Target, a nuclear transport factor 2 family protein from Bacillaceae: MQFESLIVECAENCGNAPKKELLRDLTIAFAKNDTEFCINCMRDDIVWELIGQNRFEGIGEYKEALNDWKKHQVKHLIIHNIITHGNTASLNGTMILQNETKIDFCDVYNFGGFGKKAKIKKITSYVIKTI

Starting nanobody, numbered sequentially along its chain: QVQLQQSGGGLVQAGGSLRLSCAASGRTSSIDLMGWFRQAPGKEREFVGGIIAKTGTITYADSVRGRFTISRDDAKATVYLQMNSLKPEDTAVYYCATEVRLPSGKVIVFKVIWGQGTQVTVSS

Structure prediction before any mutation:
């Protein structure tokens, strides 16, 4: 249970479909350091690849990576686009941290099944610190 | 906006009990979470326990599990912390907190609102 202040901006059609709503809520949870919500969206064999940085395999490593991310305090999350097609989706946005660091990112999601019960099997993240 | 008013607290001997109250007013339908934190002298503020407004799910810190109980009165928008079997190490300023969710067009604001704090002192 995490109490965090955060401003979220989201495009007009943000969350107007089940997978878009899930990915919006997941991204908000990540920015709020709500690790329980994030973990519950993942398969136990989740793979999270930060291109050019790290690769985390399995829910245990994913949880450790989320705990390390808790050092960053996000004050403003801007979700630019959420695109879904079949079992693949992408979300790009901007995070502004409390120390004014600006991070632009794009996450690509692969789901491990169909329907609302499908959990995330893989996340590929492209993360760029911009000034 | 949401305002919080705390009541209760005070001095009690070890083994005793106290009940804290946190009454919310204003736009209380915007409350997502209500909870209790404490801060002992020279220490960082720590989570004690909380409740998810929509589901009623309650979570406690390990240090207070089994001794402290959270309850609520939805009609009064009030959350209670019943503290039993109090120990000197429970001495702290106790804060009520809420997280509110404020949607407005394309923007959603999550804001943490803190109560004024109340002193709890447990003498040995």
């Amino acid at each position: 249970m995490q109490f965090e202040s955060l401003i979220v901006e989201c495009a007009e059609n943000c969350g107007n479909a089940p997978k878009k709503e899930l990915l919006r809520d997941l991204t908000i949870a990540f920015a709020k350091n709500d690790t329980e919500f994030c973990i519950n969206c993942m398969r136990d064999d989740i793979v999270w690849e930060l291109i050019g940085q790290n690769r985390f395999e399995g829910i245990g490593e994913y949880k450790e990576a989320l705990n390390d991310w808790k050092k960053h305090q996000v004050k403003h999350l801007i979700i630019h686009n959420i695109i879904t097609h079949g079992n693949t989706a992408s979300l790009n946005g901007t995070m502004i941290l409390q120390n004014e660091t600006k991070i632009d990112f794009c996450d690509v999601y692969n789901f491990g099944g169909f329907g609302k019960k499908a959990k995330i099997k893989k996340i590929t993240s492209y993360v760029i610190k911009t000034i | 906006q949401v305002q919080l008013q705390q009541s209760g607290g005070g001095l009690v001997q070890a083994g005793g009990s106290l009940r804290l109250s946190c009454a919310a007013s204003g736009r209380t339908s915007s409350i997502d979470l209500m909870g209790w934190f404490r801060q002992a002298p020279g220490k960082e503020r720590e989570f004690v326990g909380g409740i998810i407004a929509k589901t009623g799910t309650i979570t406690y810190a390990d240090s207070v599990r089994g001794r402290f109980t959270i309850s609520r009165d939805d009609a009064k928008a009030t959350v209670y912390l019943q503290m039993n079997s109090l120990k000197p190490e429970d001495t702290a300023v106790y804060y009520c907190a809420t997280e509110v969710r404020l949607p407005s067009g394309k923007v959603i604001v999550f804001k943490v609102i803190w109560g004024q704090g109340t002193q709890v002192t447990v003498s040995s």

All structures and outcomes here were predicted rather than measured, and real binding may differ.

## Round 1: I108L/V112H

I108L/V112H, both in CDR3, gave a far poorer predicted binder than the starting design, which remained the reference. Originally, Ile108 hydrogen-bonded backbone to backbone with target Val8, while Val112 lay against target Phe3 and Glu4. The variant could not be placed reliably. The larger, more polar histidine may have fitted badly, though it was not tested alone.

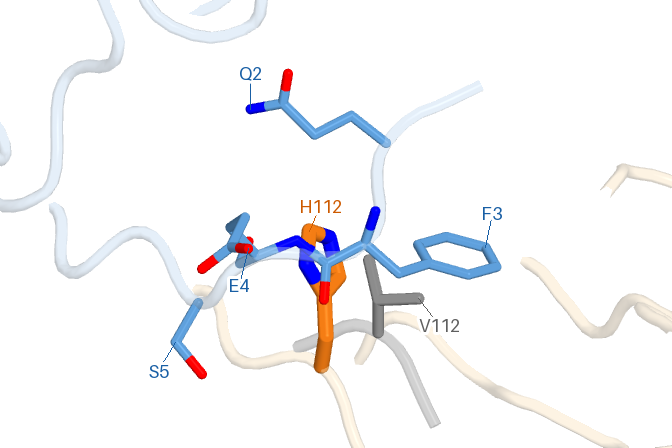
V112H beside target Phe3, Glu4 and Ser5, with the old side chain gray, the new one orange and target residues blue. Only one of the repeated predictions is pictured each time, with dashes for its possible hydrogen bonds; the text counts only contacts that most of the models share.

## Round 2: L33T/K106H/F110V

With L33T/K106H/F110V, computed binding fell steeply. Leu33 in CDR1 had contacted target Met1 and Phe3. In CDR3, Lys106 had paired with the backbone of target Cys10, and Phe110 had covered target Leu6, Val8 and Ile28. No dependable complex emerged, plausibly because two hydrophobic side chains shrank at once.

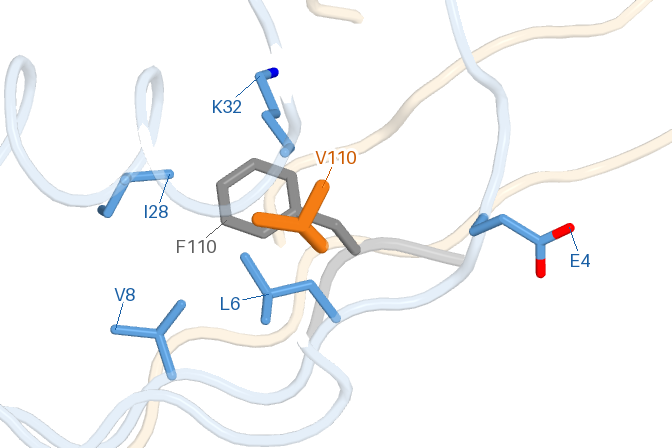
F110V near target Leu6, Val8 and Ile28.

## Round 3: M34S/V109A/K111V

The M34S/V109A/K111V variant was expected to be a weaker binder. Before and after mutation, CDR1 position 34 only grazed target Phe3, and CDR3 positions 109 and 111 only brushed target Ser5 to Ile7. These contacts did not explain the loss.

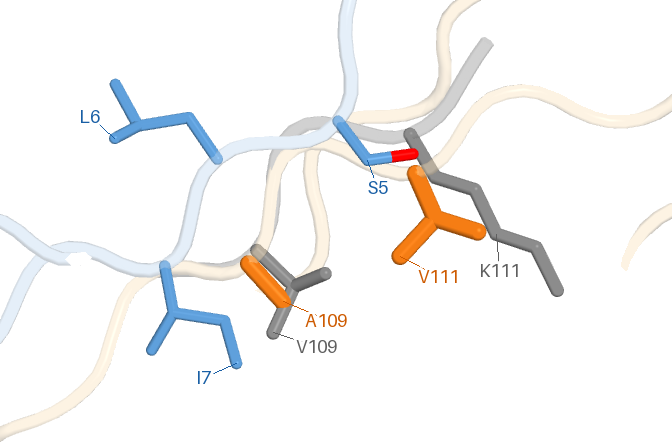
V109A and K111V alongside target Ser5, Leu6 and Ile7.

## Round 4: A97V/I108F/F110I

The CDR3 mutations A97V/I108F/F110I lowered computed binding. Val97 met target Phe3 as alanine had, and positions 108 and 110 kept their backbone hydrogen bonds. Ile110 no longer reached target Ile28, whereas Phe108 now rested on target Val8 and Ile28. Binder Glu99 and Val107 also gained packing, so added contacts did not guarantee a better prediction. The aromatic ring may have been more useful at 110.

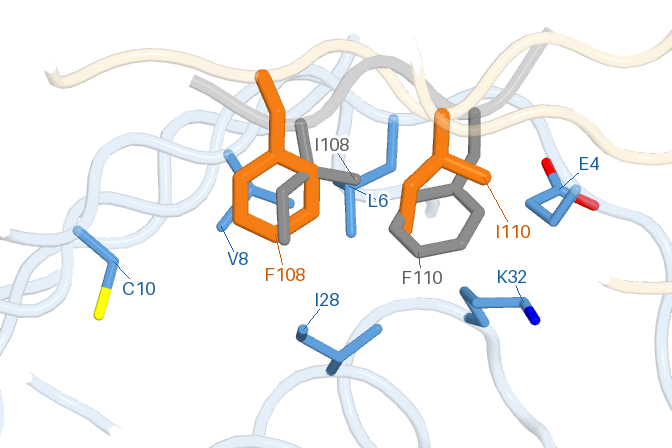
F110I and I108F with target Leu6, Val8 and Ile28.

## Round 5: G50Q/I51V

G50Q/I51V, in CDR2, made a much poorer predicted binder with no trustworthy placement. Both original residues had only marginal contact with target Met1. Glycine fits where side chains cannot, so glutamine may have crowded this region.

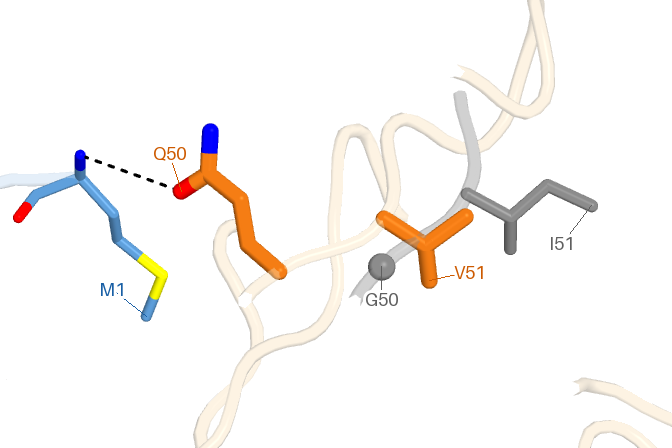
G50Q and I51V near target Met1.

## Round 6: V109F/V112H

Computed binding for V109F/V112H dropped sharply, and the complex became uncertain. Binder Val109 had been peripheral, whereas Val112 had packed against target Phe3 and Glu4. Histidine at 112 had now accompanied two large losses with different partners, which strengthened the suspicion against it.

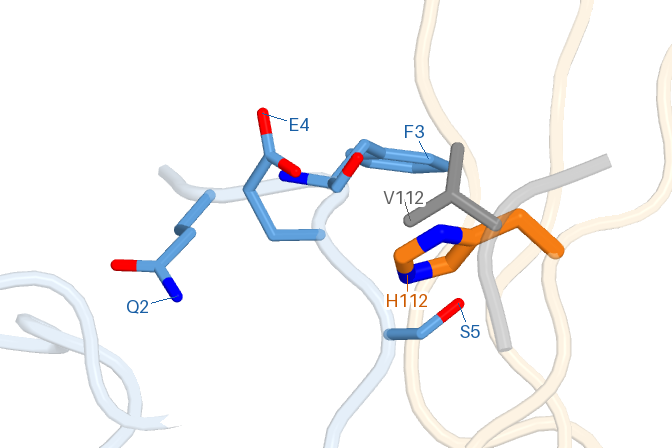
V112H with target Gln2 through Ser5.

## Round 7: E99A/V109L/V112W

E99A/V109L/V112W was expected to be a far weaker binder. Alanine removed the CDR3 carboxylate that had formed a salt bridge with target Lys32 and a hydrogen bond to the backbone of target Glu4. Tryptophan added considerable bulk at 112. Either could explain why no convincing complex formed, and a role for Leu109 was not excluded.

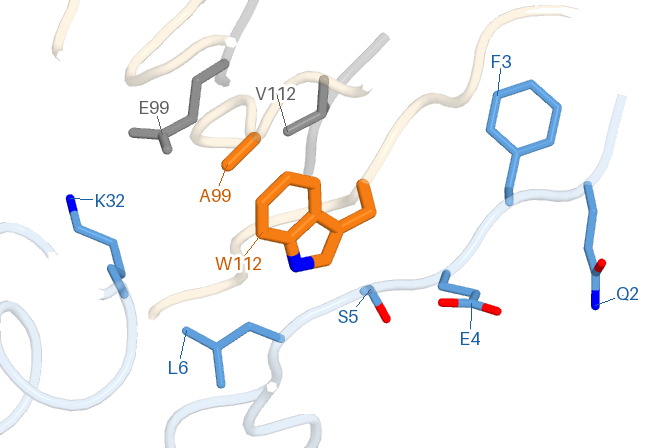
V112W and E99A near target Phe3, Glu4 and Lys32.

## Round 8: G50L/I108D

G50L/I108D sent computed binding far down and left the binding mode unresolved. Leucine added bulk near target Met1. Aspartate could in principle keep the backbone bond to target Val8, but a charge beside that nonpolar residue was probably unfavorable.

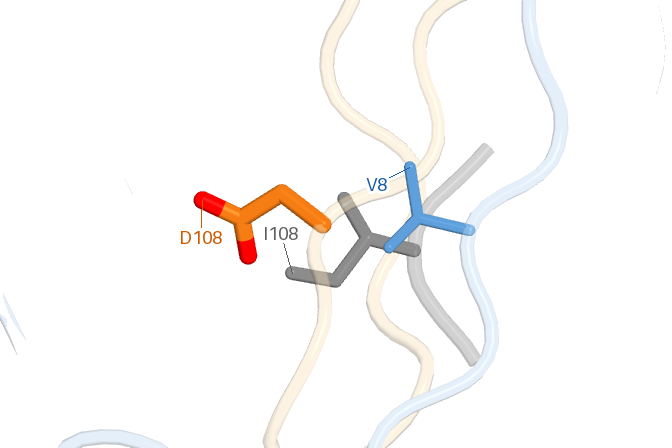
I108D beside target Val8, with the variant laid onto the reference pose.

## Round 9: G35N/K106Y/F110P

G35N/K106Y/F110P was a much poorer predicted binder, without a reliable position on the target. Binder Gly35 in CDR1 had skimmed target Phe3, while Lys106 and Phe110 had paired with the backbones of target Cys10 and Leu6. Proline lacks both an amide hydrogen and an aromatic ring, making it the likeliest cause, though an unproven one.

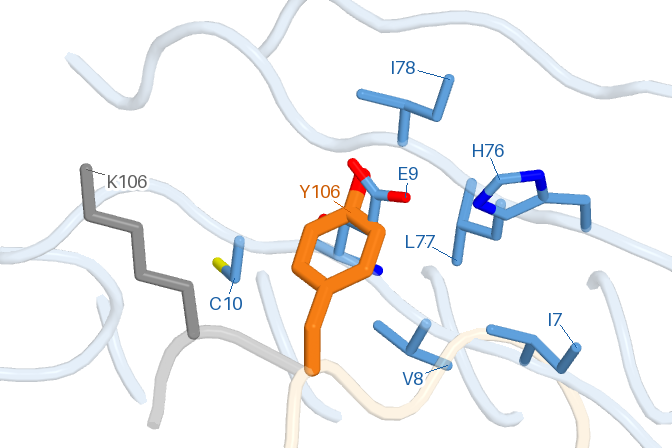
K106Y near target Ile7 to Cys10 and His76 to Ile78, with the variant superimposed on the reference pose.

## Round 10: K106N/F110Y

With K106N/F110Y, computed binding went up, and this variant became the reference. Asn106 kept the backbone bond to target Cys10, added packing against target Cys10 and Ala11, and hydrogen-bonded to the backbone of target Glu12. Tyr110 preserved the contacts of phenylalanine. The new interactions suggested that a short amide suited position 106, but the two mutations were not separated.

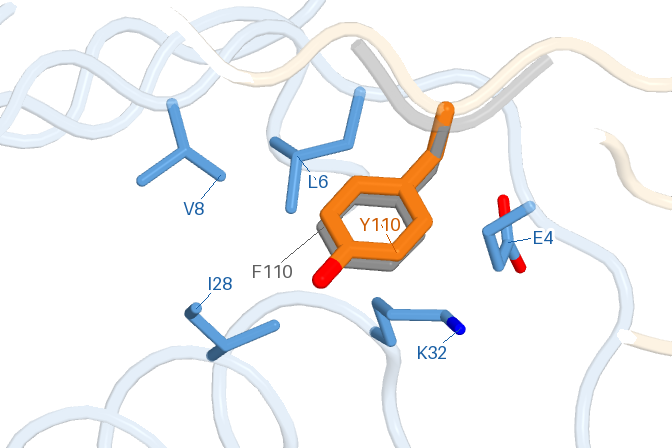
F110Y with target Leu6, Val8, Ile28 and Lys32.

## Round 11: E99N/N106Y/Y110T

E99N/N106Y/Y110T was expected to be a much weaker binder than the new reference. It removed the charge facing target Lys32, the small amide beside target Ala11 and the ring over target Leu6, Val8 and Ile28. No credible complex remained to show which loss mattered most.

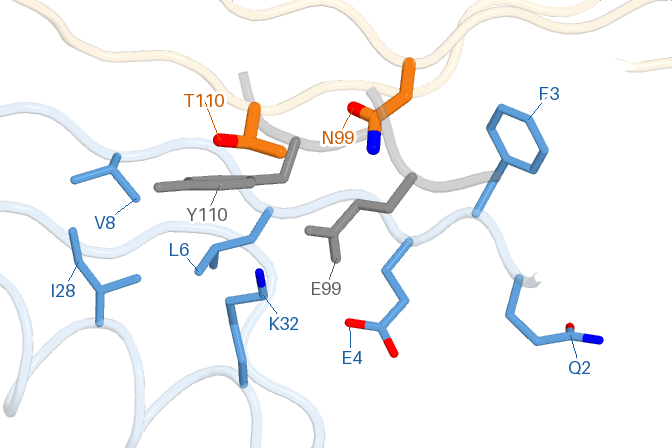
Y110T and E99N near target Glu4, Leu6, Ile28 and Lys32.

## Round 12: L33I/N106K/V109L

After L33I/N106K/V109L, computed binding fell heavily and the nanobody's placement was doubtful. The reversion gave up the asparagine that had contacted target Cys10 to Glu12, yet lysine had been tolerated in the starting design. This hinted that isoleucine's different branching beside target Met1 and Phe3, or leucine at peripheral position 109, also contributed.

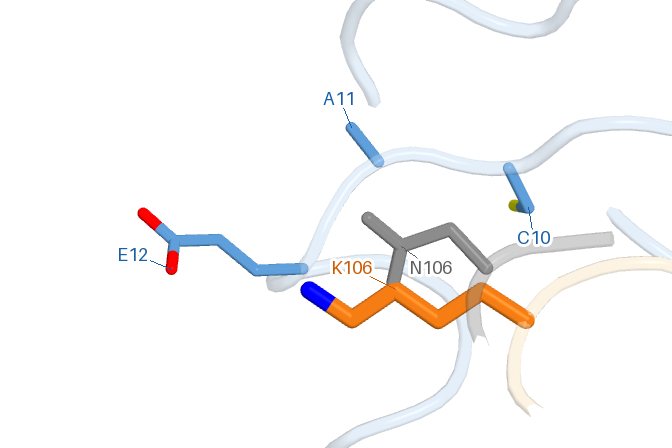
N106K beside target Cys10, Ala11 and Glu12.

## Round 13: A97V/T98Y

A97V/T98Y left computed binding essentially unchanged and was not kept. At the base of CDR3, Val97 still packed against target Phe3, and Tyr98 remained as marginal as threonine. Binder Asn106 lost its packing on target Cys10. The extra bulk seemed tolerated but unproductive.

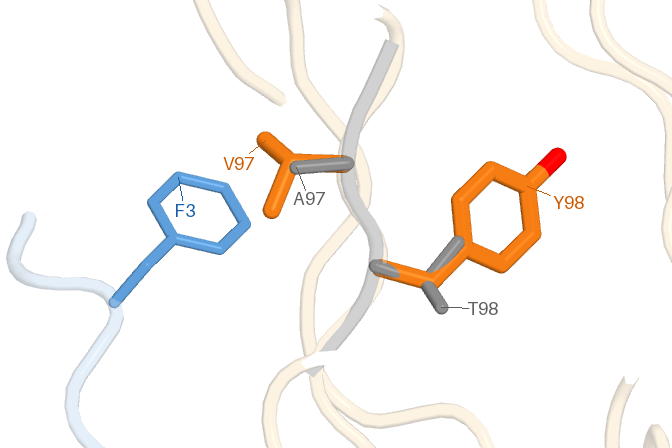
A97V and T98Y near target Phe3.

## Round 14: P103Q/V109T/K111E

P103Q/V109T/K111E produced a better predicted binder, which became the reference. CDR3 position 103 made no persistent target contact in either form. Thr109 and Glu111 stayed at the fringe, near target Leu6 and Ser5, and binder Asn106 lost its hydrogen bond to target Glu12. The contacts did not account for the gain; altered loop flexibility or charge might have.

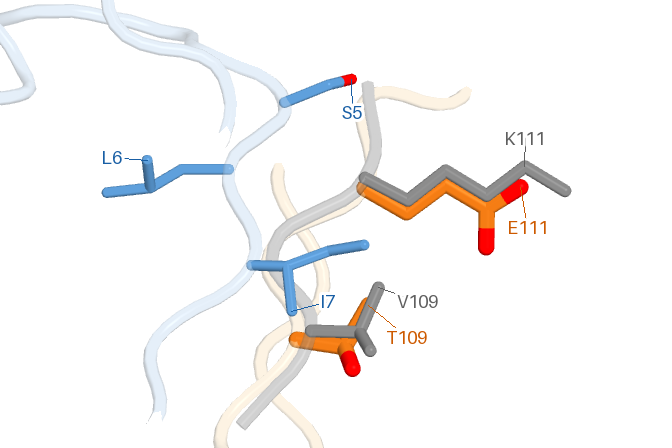
K111E and V109T alongside target Ser5, Leu6 and Ile7.

## Round 15: I52D/V107I

I52D/V107I was expected to bind about as well as the reference, which was retained. In CDR2, aspartate largely gave up the packing of Ile52 on target Met1, suggesting that this contact was dispensable. In CDR3, Ile107, like valine, only skirted the target strand.

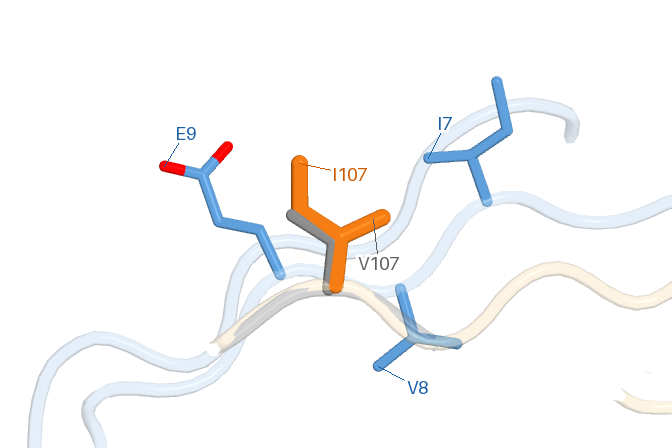
V107I beside target Ile7, Val8 and Glu9.

## Round 16: D32E/L102E/V107I

With D32E/L102E/V107I, computed binding held roughly level, and the reference stood. Binder positions 32 in CDR1 and 102 in CDR3 had no lasting target contact before or after. Ile107 now leaned on target Glu9, and Tyr110 on target Lys32, without evident net benefit.

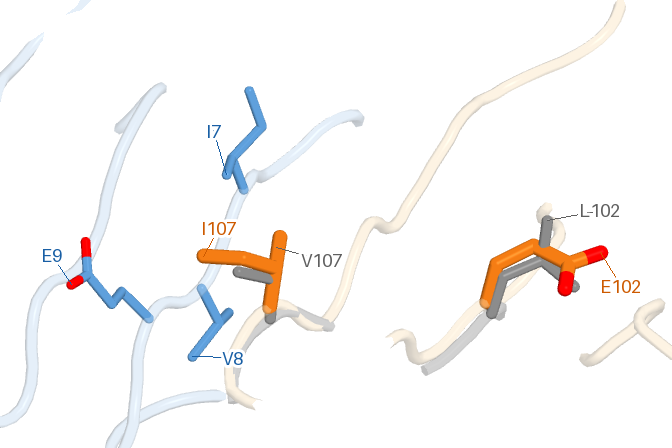
V107I and L102E with target Ile7, Val8 and Glu9.

## Round 17: G50V/Q103V

G50V/Q103V was a far poorer predicted binder. Val50 reached target Phe3, but binder Leu33 and Ile52 lost their packing on target Met1, and Glu99 lost its hydrogen bond to target Glu4. Position 103 still made no regular contact. Crowding at 50 seemed the likelier cause, consistent with the glutamine and leucine variants.

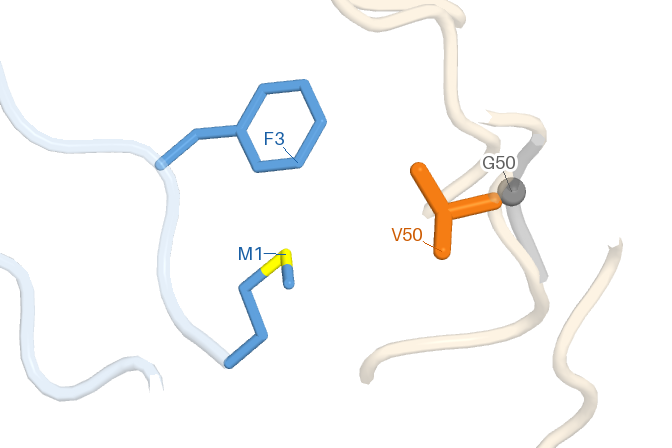
G50V near target Met1 and Phe3.

## Round 18: I52D/A53R/V107I

I52D/A53R/V107I made little difference to computed binding and was not adopted. Asp52 again loosened the contact with target Met1, its CDR2 neighbor Arg53 engaged the target no more than alanine had, and Ile107 stayed in glancing contact with target Ile7 to Glu9.

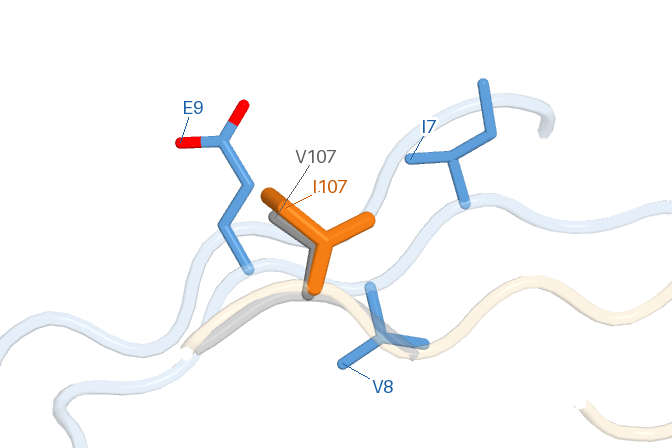
V107I alongside target Ile7, Val8 and Glu9.

## The final design

The best design was the reference from round 14: QVQLQQSGGGLVQAGGSLRLSCAASGRTSSIDLMGWFRQAPGKEREFVGGIIAKTGTITYADSVRGRFTISRDDAKATVYLQMNSLKPEDTAVYYCATEVRLQSGNVITYEVIWGQGTQVTVSS

It carried P103Q/K106N/V109T/F110Y/K111E and was expected to be a much stronger binder than the starting nanobody, although its interface was modelled with only moderate confidence.

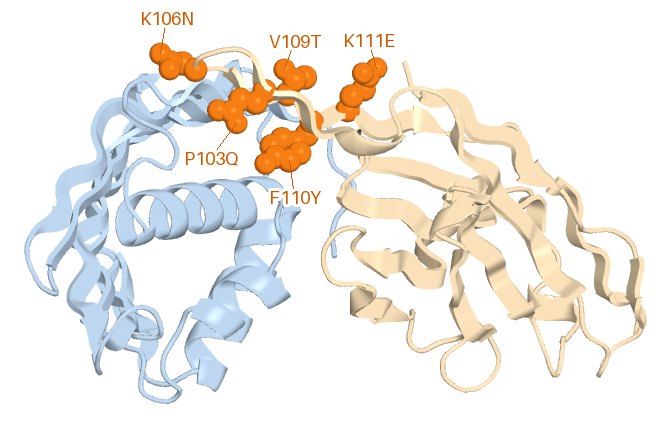
The final complex, with the target pale blue, the binder pale orange and side chains that differ from the start as orange spheres.

## What the predictions favored

The predictions favored a CDR3 running along the target's N-terminal strand, with binder positions 106, 108 and 110 paired to the backbones of target Cys10, Val8 and Leu6. The preferred combination had asparagine at 106, isoleucine at 108 and an aromatic ring at 110 spanning target Leu6, Val8 and Ile28. Binder Glu99 supplied the charge opposite target Lys32. Nonpolar groups surrounded target Met1 and Phe3, notably binder Leu33, framework Phe37 and Phe47, Ala97 and the compact Val112. Glutamine, threonine and glutamate at peripheral positions 103, 109 and 111 helped as a set.

The predictions disfavored variants that replaced binder Gly50, enlarged Val112, altered Leu33, neutralized Glu99, charged position 108 or removed the aromatic ring at 110. Each of these changes came with other mutations, so each warning remained an inference.